The target is a flavodoxin-like protein from an unclassified Veillonella.

Target sequence: MKNILIVTGHTHEENSVANKEILALLKEKYPKAEFDRLEVLYGDYKINVEAEREKLLWADTIVIQSPLFWYSLTSLIMRWFEEVFTYGWAYGADTYAVAGKDMVVGLTAACGNDEYALHGDKGITIDEIFKTCEATCKFCKMNFKGGVFTGNMLYTGEDVQLQVIHRQAKEHCDQLVQYIDA

Starting minibinder sequence: QTAKEFAEEQAEKMFKEGMEGNSIEKLAEDVTEVFLELKEKEGVELSEEEKEIALLYIVIIISKLKYELSQ

This is the structural model for those sequences.
Amino acid sequence: MKNILIVTGHTHEENSVANKEILALLKEKYPKAEFDRLEVLYGDYKINVEAEREKLLWADTIVIQSPLFWYSLTSLIMRWFEEVFTYGWAYGADTYAVAGKDMVVGLTAACGNDEYALHGDKGITIDEIFKTCEATCKFCKMNFKGGVFTGNMLYTGEDVQLQVIHRQAKEHCDQLVQYIDA
Amino acid sequence: QTAKEFAEEQAEKMFKEGMEGNSIEKLAEDVTEVFLELKEKEGVELSEEEKEIALLYIVIIISKLKYELSQ
Repeated sequence: MKNILIVTGHTHEENSVANKEILALLKEKYPKAEFDRLEVLYGDYKINVEAEREKLLWADTIVIQSPLFWYSLTSLIMRWFEEVFTYGWAYGADTYAVAGKDMVVGLTAACGNDEYALHGDKGITIDEIFKTCEATCKFCKMNFKGGVFTGNMLYTGEDVQLQVIHRQAKEHCDQLVQYIDA
Repeated sequence: QTAKEFAEEQAEKMFKEGMEGNSIEKLAEDVTEVFLELKEKEGVELSEEEKEIALLYIVIIISKLKYELSQ
């Protein structure tokens, strides 16, 4: 049985409808997963490095679920990497504390899926964005199992939009599960 | 001629014709009604899955257009 750590770090709670639905679905699928909600724990960006490392050492699989902000994860999740995955622990000095662990990354966006296609309006493809996650994993000797991107997650307060978000969240979660269980 | 492409065309056409003041729900109802009438006149049968996909894209397109106009 895999120890699953699900990491989130939403910096704008009011725009997190898609993420909350995805987390609820993941909790149903993996009731023993540990949910590491950085936005709840570290709203002040003061990461408890020792506590985070204990969670990471416990985990066999790390799932990062984030909105796609500025072609990357949220600032809080990136701060977590910066503070926790340091030289002499995650890499370097013959120390690779997270080596052999799996990583899965889920990204959501309000914009259309085609904006991150080849020649799309964003000027970068979603595969290129996921390559940065793969490179991070390779550097720390982790196994990047894959990434899932789901656009069209716009919510502006109308209930009919929730129908779209619910369906898209289910499909997003099903794809994450495929990577997690692989 | 996918259901997605058809739904997108109808939503954009109806929105450009000055229906932007309505809620997303009302616009989605109106576009769906036109969509079903046109498919019936064309003699095109849609599967339940195709109808669901079309409805999803009707809502997505109307949501995007209404948001862009509110900026």

All structures and binding effects described here come from computational prediction, not from measurement.

## Trial 1: E52Y

With E52Y on the binder, predicted affinity roughly matches that of the starting design. Glu52, in the binder's third helix, forms a salt bridge with target Arg167, whereas tyrosine hydrogen bonds to target Gln163. Binder Leu56 also gains contact with Gln163, while binder Ile24 loses contact with target Val160. These gains and losses may cancel, and the starting sequence remains the working design.

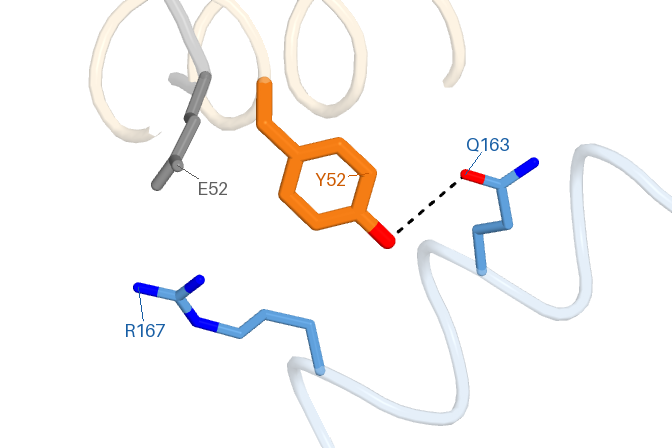
E52Y beside target Gln163 and Arg167, with the old side chain in gray, the new one in orange and target residues in blue. These views use one predicted model apiece and draw its polar contacts as dashes; the description keeps to bonds found in a majority of the models.

## Trial 2: V59L

The V59L variant shows poorer predicted binding. Val59, in the binder's third helix, rests against Val160 and Val164 on a target helix. Leucine is also hydrophobic but reaches farther, and may crowd a closely fitted contact. The variant has no reliably modelled pose in which to check this, and valine stays.

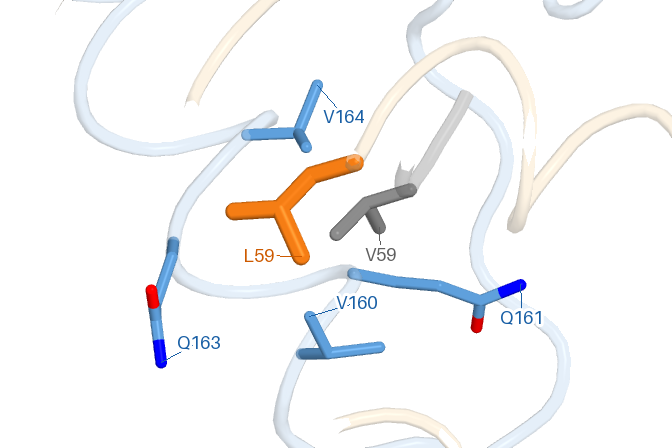
V59L with target Val160, Gln161, Gln163 and Val164.

## Trial 3: I24A

The I24A variant is predicted to engage the target less strongly than the working design does. From the binder's second helix, Ile24 makes a backbone hydrogen bond to target Glu158 and lies against Glu158, Val160 and Gln161. Alanine's single methyl group probably cannot cover this patch, although the variant's placement is uncertain. Isoleucine is retained.

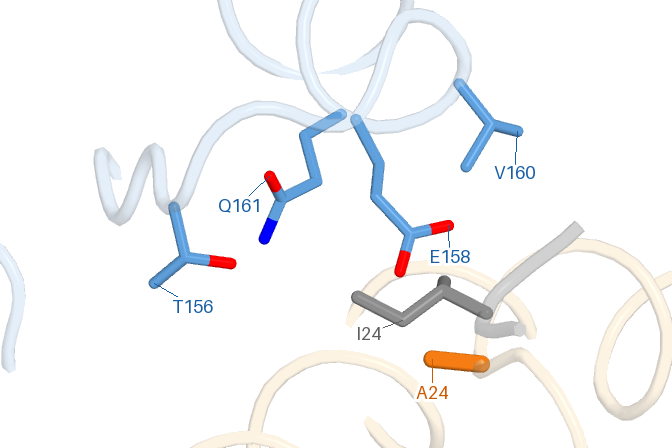
I24A laid onto the working design's pose, with target Thr156, Glu158, Val160 and Gln161.

## Trial 4: K64L

With K64L on the binder, computed affinity is about level with the working design's. Lys64, in the third helix, only grazes target Glu115 and Leu154, while leucine settles against target Cys111. Trading marginal contacts for a small nonpolar one seems to bring little, and the substitution is not kept.

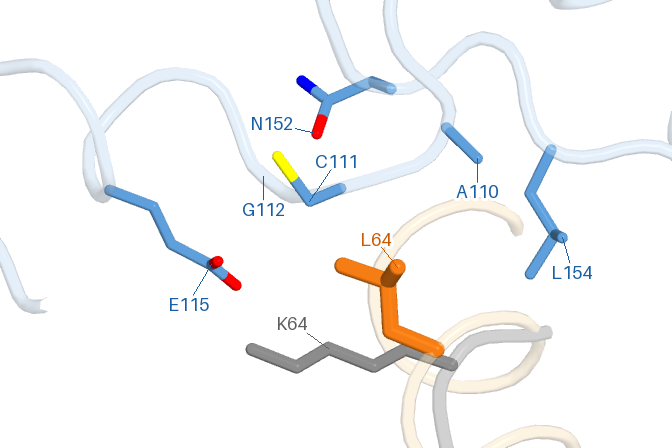
K64L among target Ala110, Cys111, Gly112, Glu115, Asn152 and Leu154.

## Trial 5: L55Y

The L55Y variant shows better predicted binding. Leu55, in the binder's third helix, has no consistent contact with the target, but the longer tyrosine reaches target Val160. Nearby, binder Ile53 now meets target Arg167, and binder Leu56 meets target Gln163. The aromatic ring plausibly helps by extending the surface buried along the target helix. L55Y enters the working design.

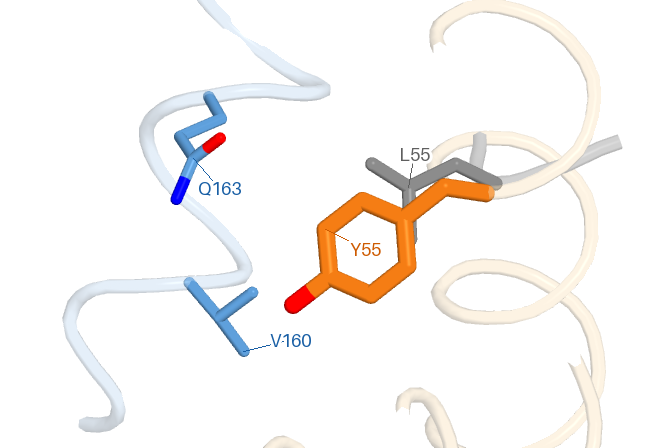
L55Y beside target Val160 and Gln163.

## Trial 6: E25W

The E25W variant is expected to engage the target far less strongly than the working design does. Glu25, in the binder's second helix, leans on target Val160, as a glutamate can through its methylene groups. No dependable pose emerges with tryptophan, whose rigid double ring may be too large for a spot already flanked by other binder side chains. Glu25 stays.

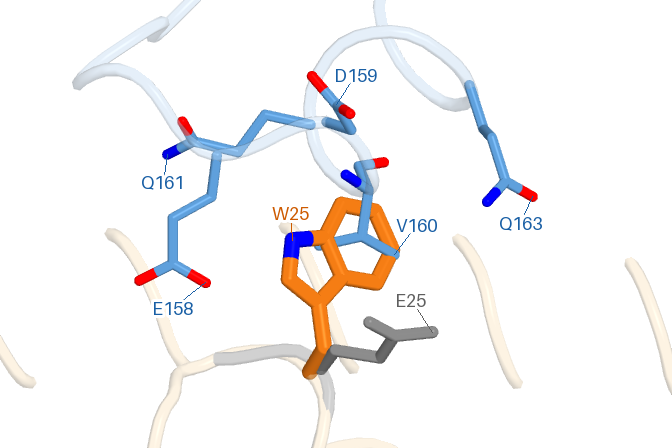
E25W laid onto the working design's pose, with target Glu158, Asp159, Val160, Gln161 and Gln163.

## Trial 7: I24A alongside Tyr55

With I24A on the binder that now carries Tyr55, predicted affinity falls far below the working design's. Ile24 still provides its backbone hydrogen bond to target Glu158 and its packing against Glu158, Val160 and Gln161, and the alanine variant again cannot be placed with certainty. Tyr55 apparently cannot stand in for Ile24, although both touch Val160. The substitution is set aside.

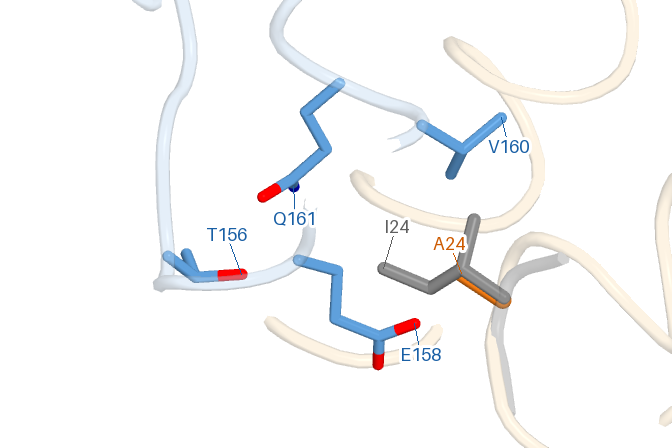
I24A superimposed on the pose of the Tyr55 design, near target Thr156, Glu158, Val160 and Gln161.

## Trial 8: Y57D

The Y57D variant shows improved binding in the prediction. Tyr57, in the binder's third helix, lacks a stable partner on the target, whereas aspartate forms a salt bridge with target Arg167. Binder Ile53 loses its packing against that arginine, but pairing a carboxylate with the positive guanidinium group appears to outweigh the loss. The working design becomes L55Y/Y57D.

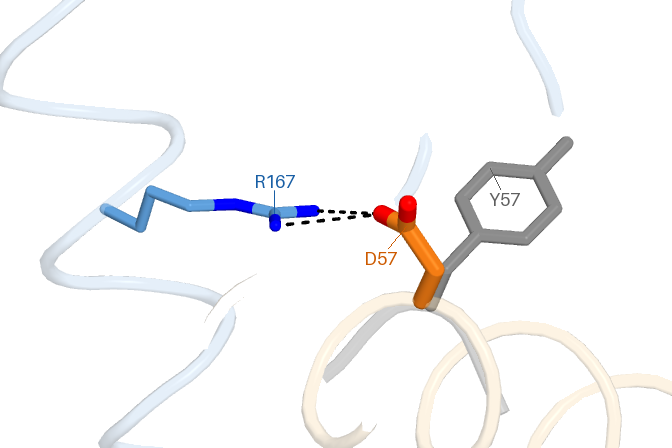
Y57D beside target Arg167.

## Trial 9: Y67E

The Y67E variant is predicted to engage the target much more weakly than the working design does. Tyr67, near the end of the binder's third helix, lies against Leu154 in a target loop. Glutamate replaces a broad ring with a charged group, probably a poor neighbor for leucine, though the variant's own contacts are unresolved. Tyr67 is retained.

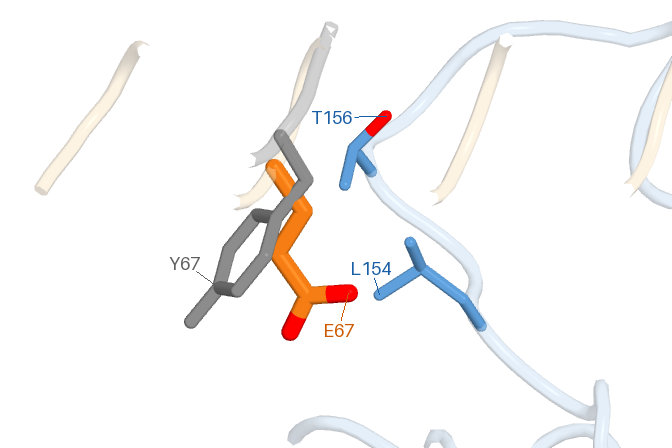
Y67E laid onto the working design's pose, with target Leu154 and Thr156.

## Trial 10: K64L alongside Tyr55 and Asp57

With K64L on the L55Y/Y57D binder, modelled affinity is again about unchanged. Lysine brushes target Asp114, Glu115 and Leu154, and leucine once more contacts target Cys111. The same result in two backgrounds suggests that the target has little preference between these side chains. Lys64 stays.

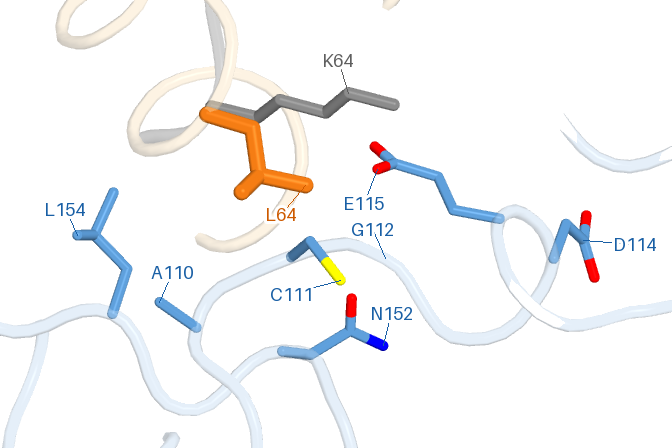
K64L amid target residues including Cys111, Asp114, Glu115 and Leu154.

## Trial 11: K66H

The K66H variant shows far poorer predicted binding. In the working design, Lys66 extends from the third helix to form a salt bridge with target Glu158. Histidine is shorter, less flexible and mostly uncharged at neutral pH, so it is unlikely to reproduce lysine's fit. The variant yields no trustworthy pose, and lysine is kept.

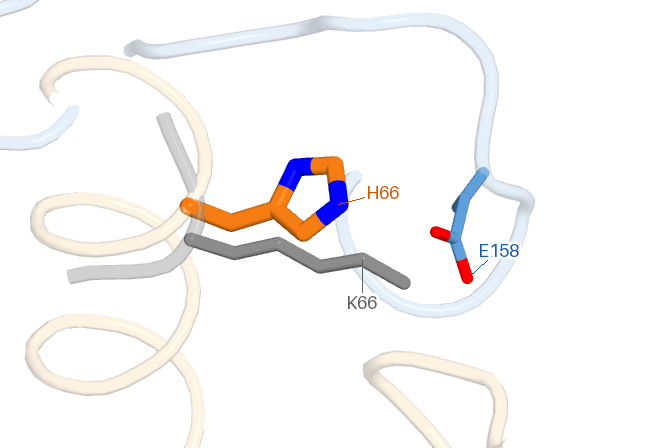
K66H laid onto the working design's pose, beside target Glu158.

## Trial 12: V59W

The V59W variant is computed to engage the target far less strongly than the working design does. Binder Val59 sits against target Val160 and Val164, and with tryptophan the complex has no well-defined arrangement. Together with V59L, this suggests a space that suits a compact side chain and resists larger ones, however hydrophobic. Valine remains.

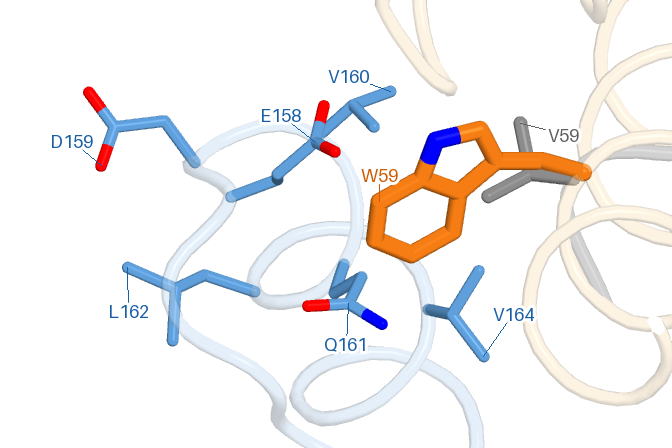
V59W superimposed on the working design's pose, with target Glu158 through Leu162 and Val164.

## Trial 13: D57V

With D57V on the binder, predicted affinity decreases relative to the working design. The salt bridge to target Arg167 disappears, and valine, like the original tyrosine, makes no lasting contact with the target. This supports the inference that aspartate contributes through its own interaction, beyond simply removing a bulky ring. Asp57 is retained.

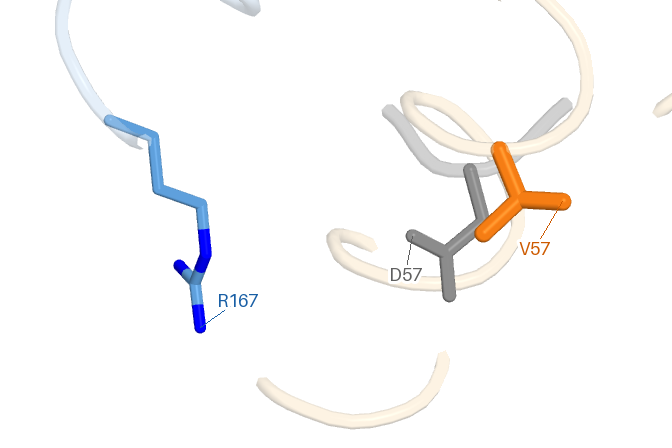
D57V beside target Arg167.

## Trial 14: I53N

The I53N variant shows far better predicted binding. Ile53, in the binder's third helix, only skims target Arg167. Asparagine makes both a backbone and a side-chain hydrogen bond with that residue. A small polar amide seems better suited to the arginine than a branched hydrocarbon, and may complement the salt bridge from binder Asp57. The working design becomes I53N/L55Y/Y57D.

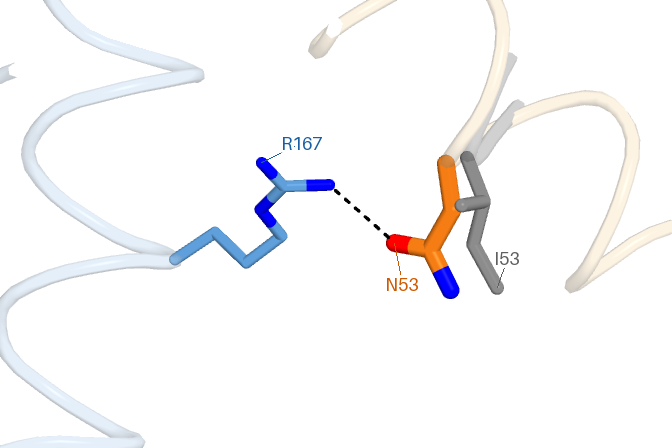
I53N beside target Arg167.

## Trial 15: D57E

The D57E variant is expected to engage the target less strongly than the working design does. Glutamate preserves the salt bridge with target Arg167, but binder Asn53 loses its backbone hydrogen bond to that residue. Elsewhere, binder Lys64 gains a salt bridge with target Glu115, and binder Tyr67 gains contact with target Thr156. The extra methylene group may disturb the geometry around Arg167 by more than these additions repay. Asp57 stays.

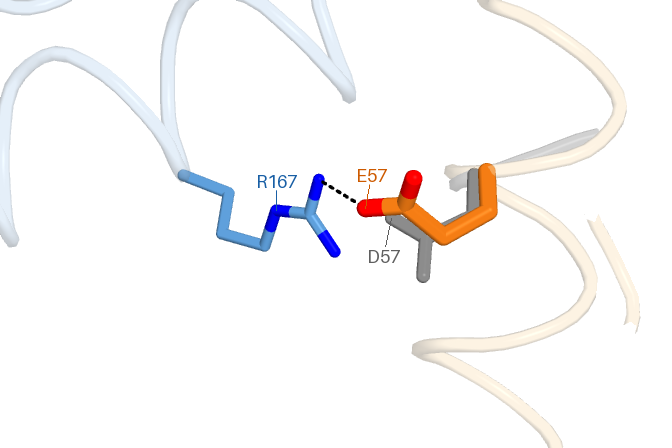
D57E beside target Arg167.

## Trial 16: K66R

With K66R on the binder, computed affinity drops below the working design's. In this background Lys66 makes only glancing contact with target Glu158, whereas arginine forms a salt bridge with it. The contacts do not explain the decline, and lysine is kept.

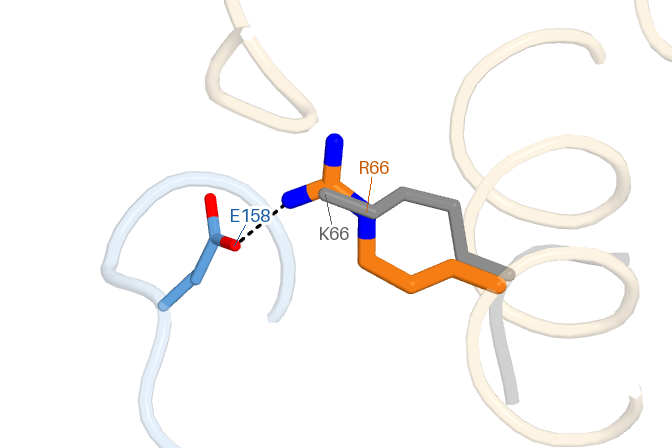
K66R beside target Glu158.

## What the predictions favor

The best design overall is I53N/L55Y/Y57D, which has a confidently modelled interface and is predicted to bind far better than the starting design.

Final sequence: QTAKEFAEEQAEKMFKEGMEGNSIEKLAEDVTEVFLELKEKEGVELSEEEKENAYLDIVIIISKLKYELSQ

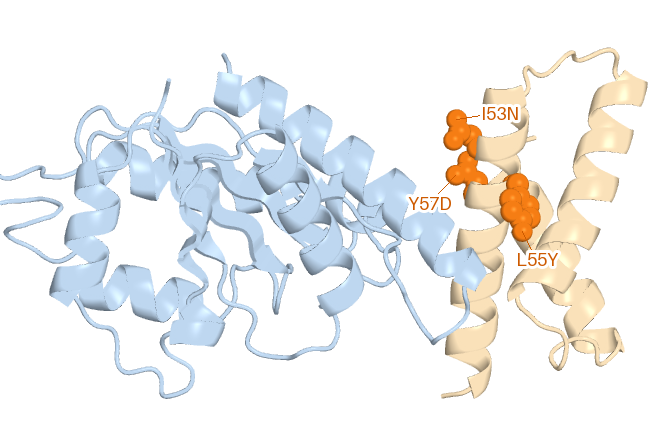
The final complex, with the target in pale blue, the binder in pale orange and the side chains changed by I53N/L55Y/Y57D as orange spheres.

The predictions favor a binder that fits closely around target Val160 and Val164. On the binder, this means a compact valine at 59, a substantial hydrophobic side chain such as isoleucine at 24, and a tyrosine at 55 to reach Val160. Binder Leu56 and Ile60 add packing, and Ser63 hydrogen bonds to target Gln161, though no trial varies these three.

Target Arg167 is best served by short polar partners, with binder Asn53 supplying hydrogen bonds and Asp57 a negative charge. Along the target's loop, the preference is for the aromatic ring of binder Tyr67 against Leu154 and for binder Lys66 near Glu158. Binder positions 52 and 64 tolerate the substitutions tried, without clear benefit.

The changes to avoid in the binder are added bulk at 25 or 59, truncation at 24, an acid at 67, and histidine or arginine at 66. Keeping the chemical class is no guarantee of fit, since V59L, D57E and K66R all lower predicted affinity.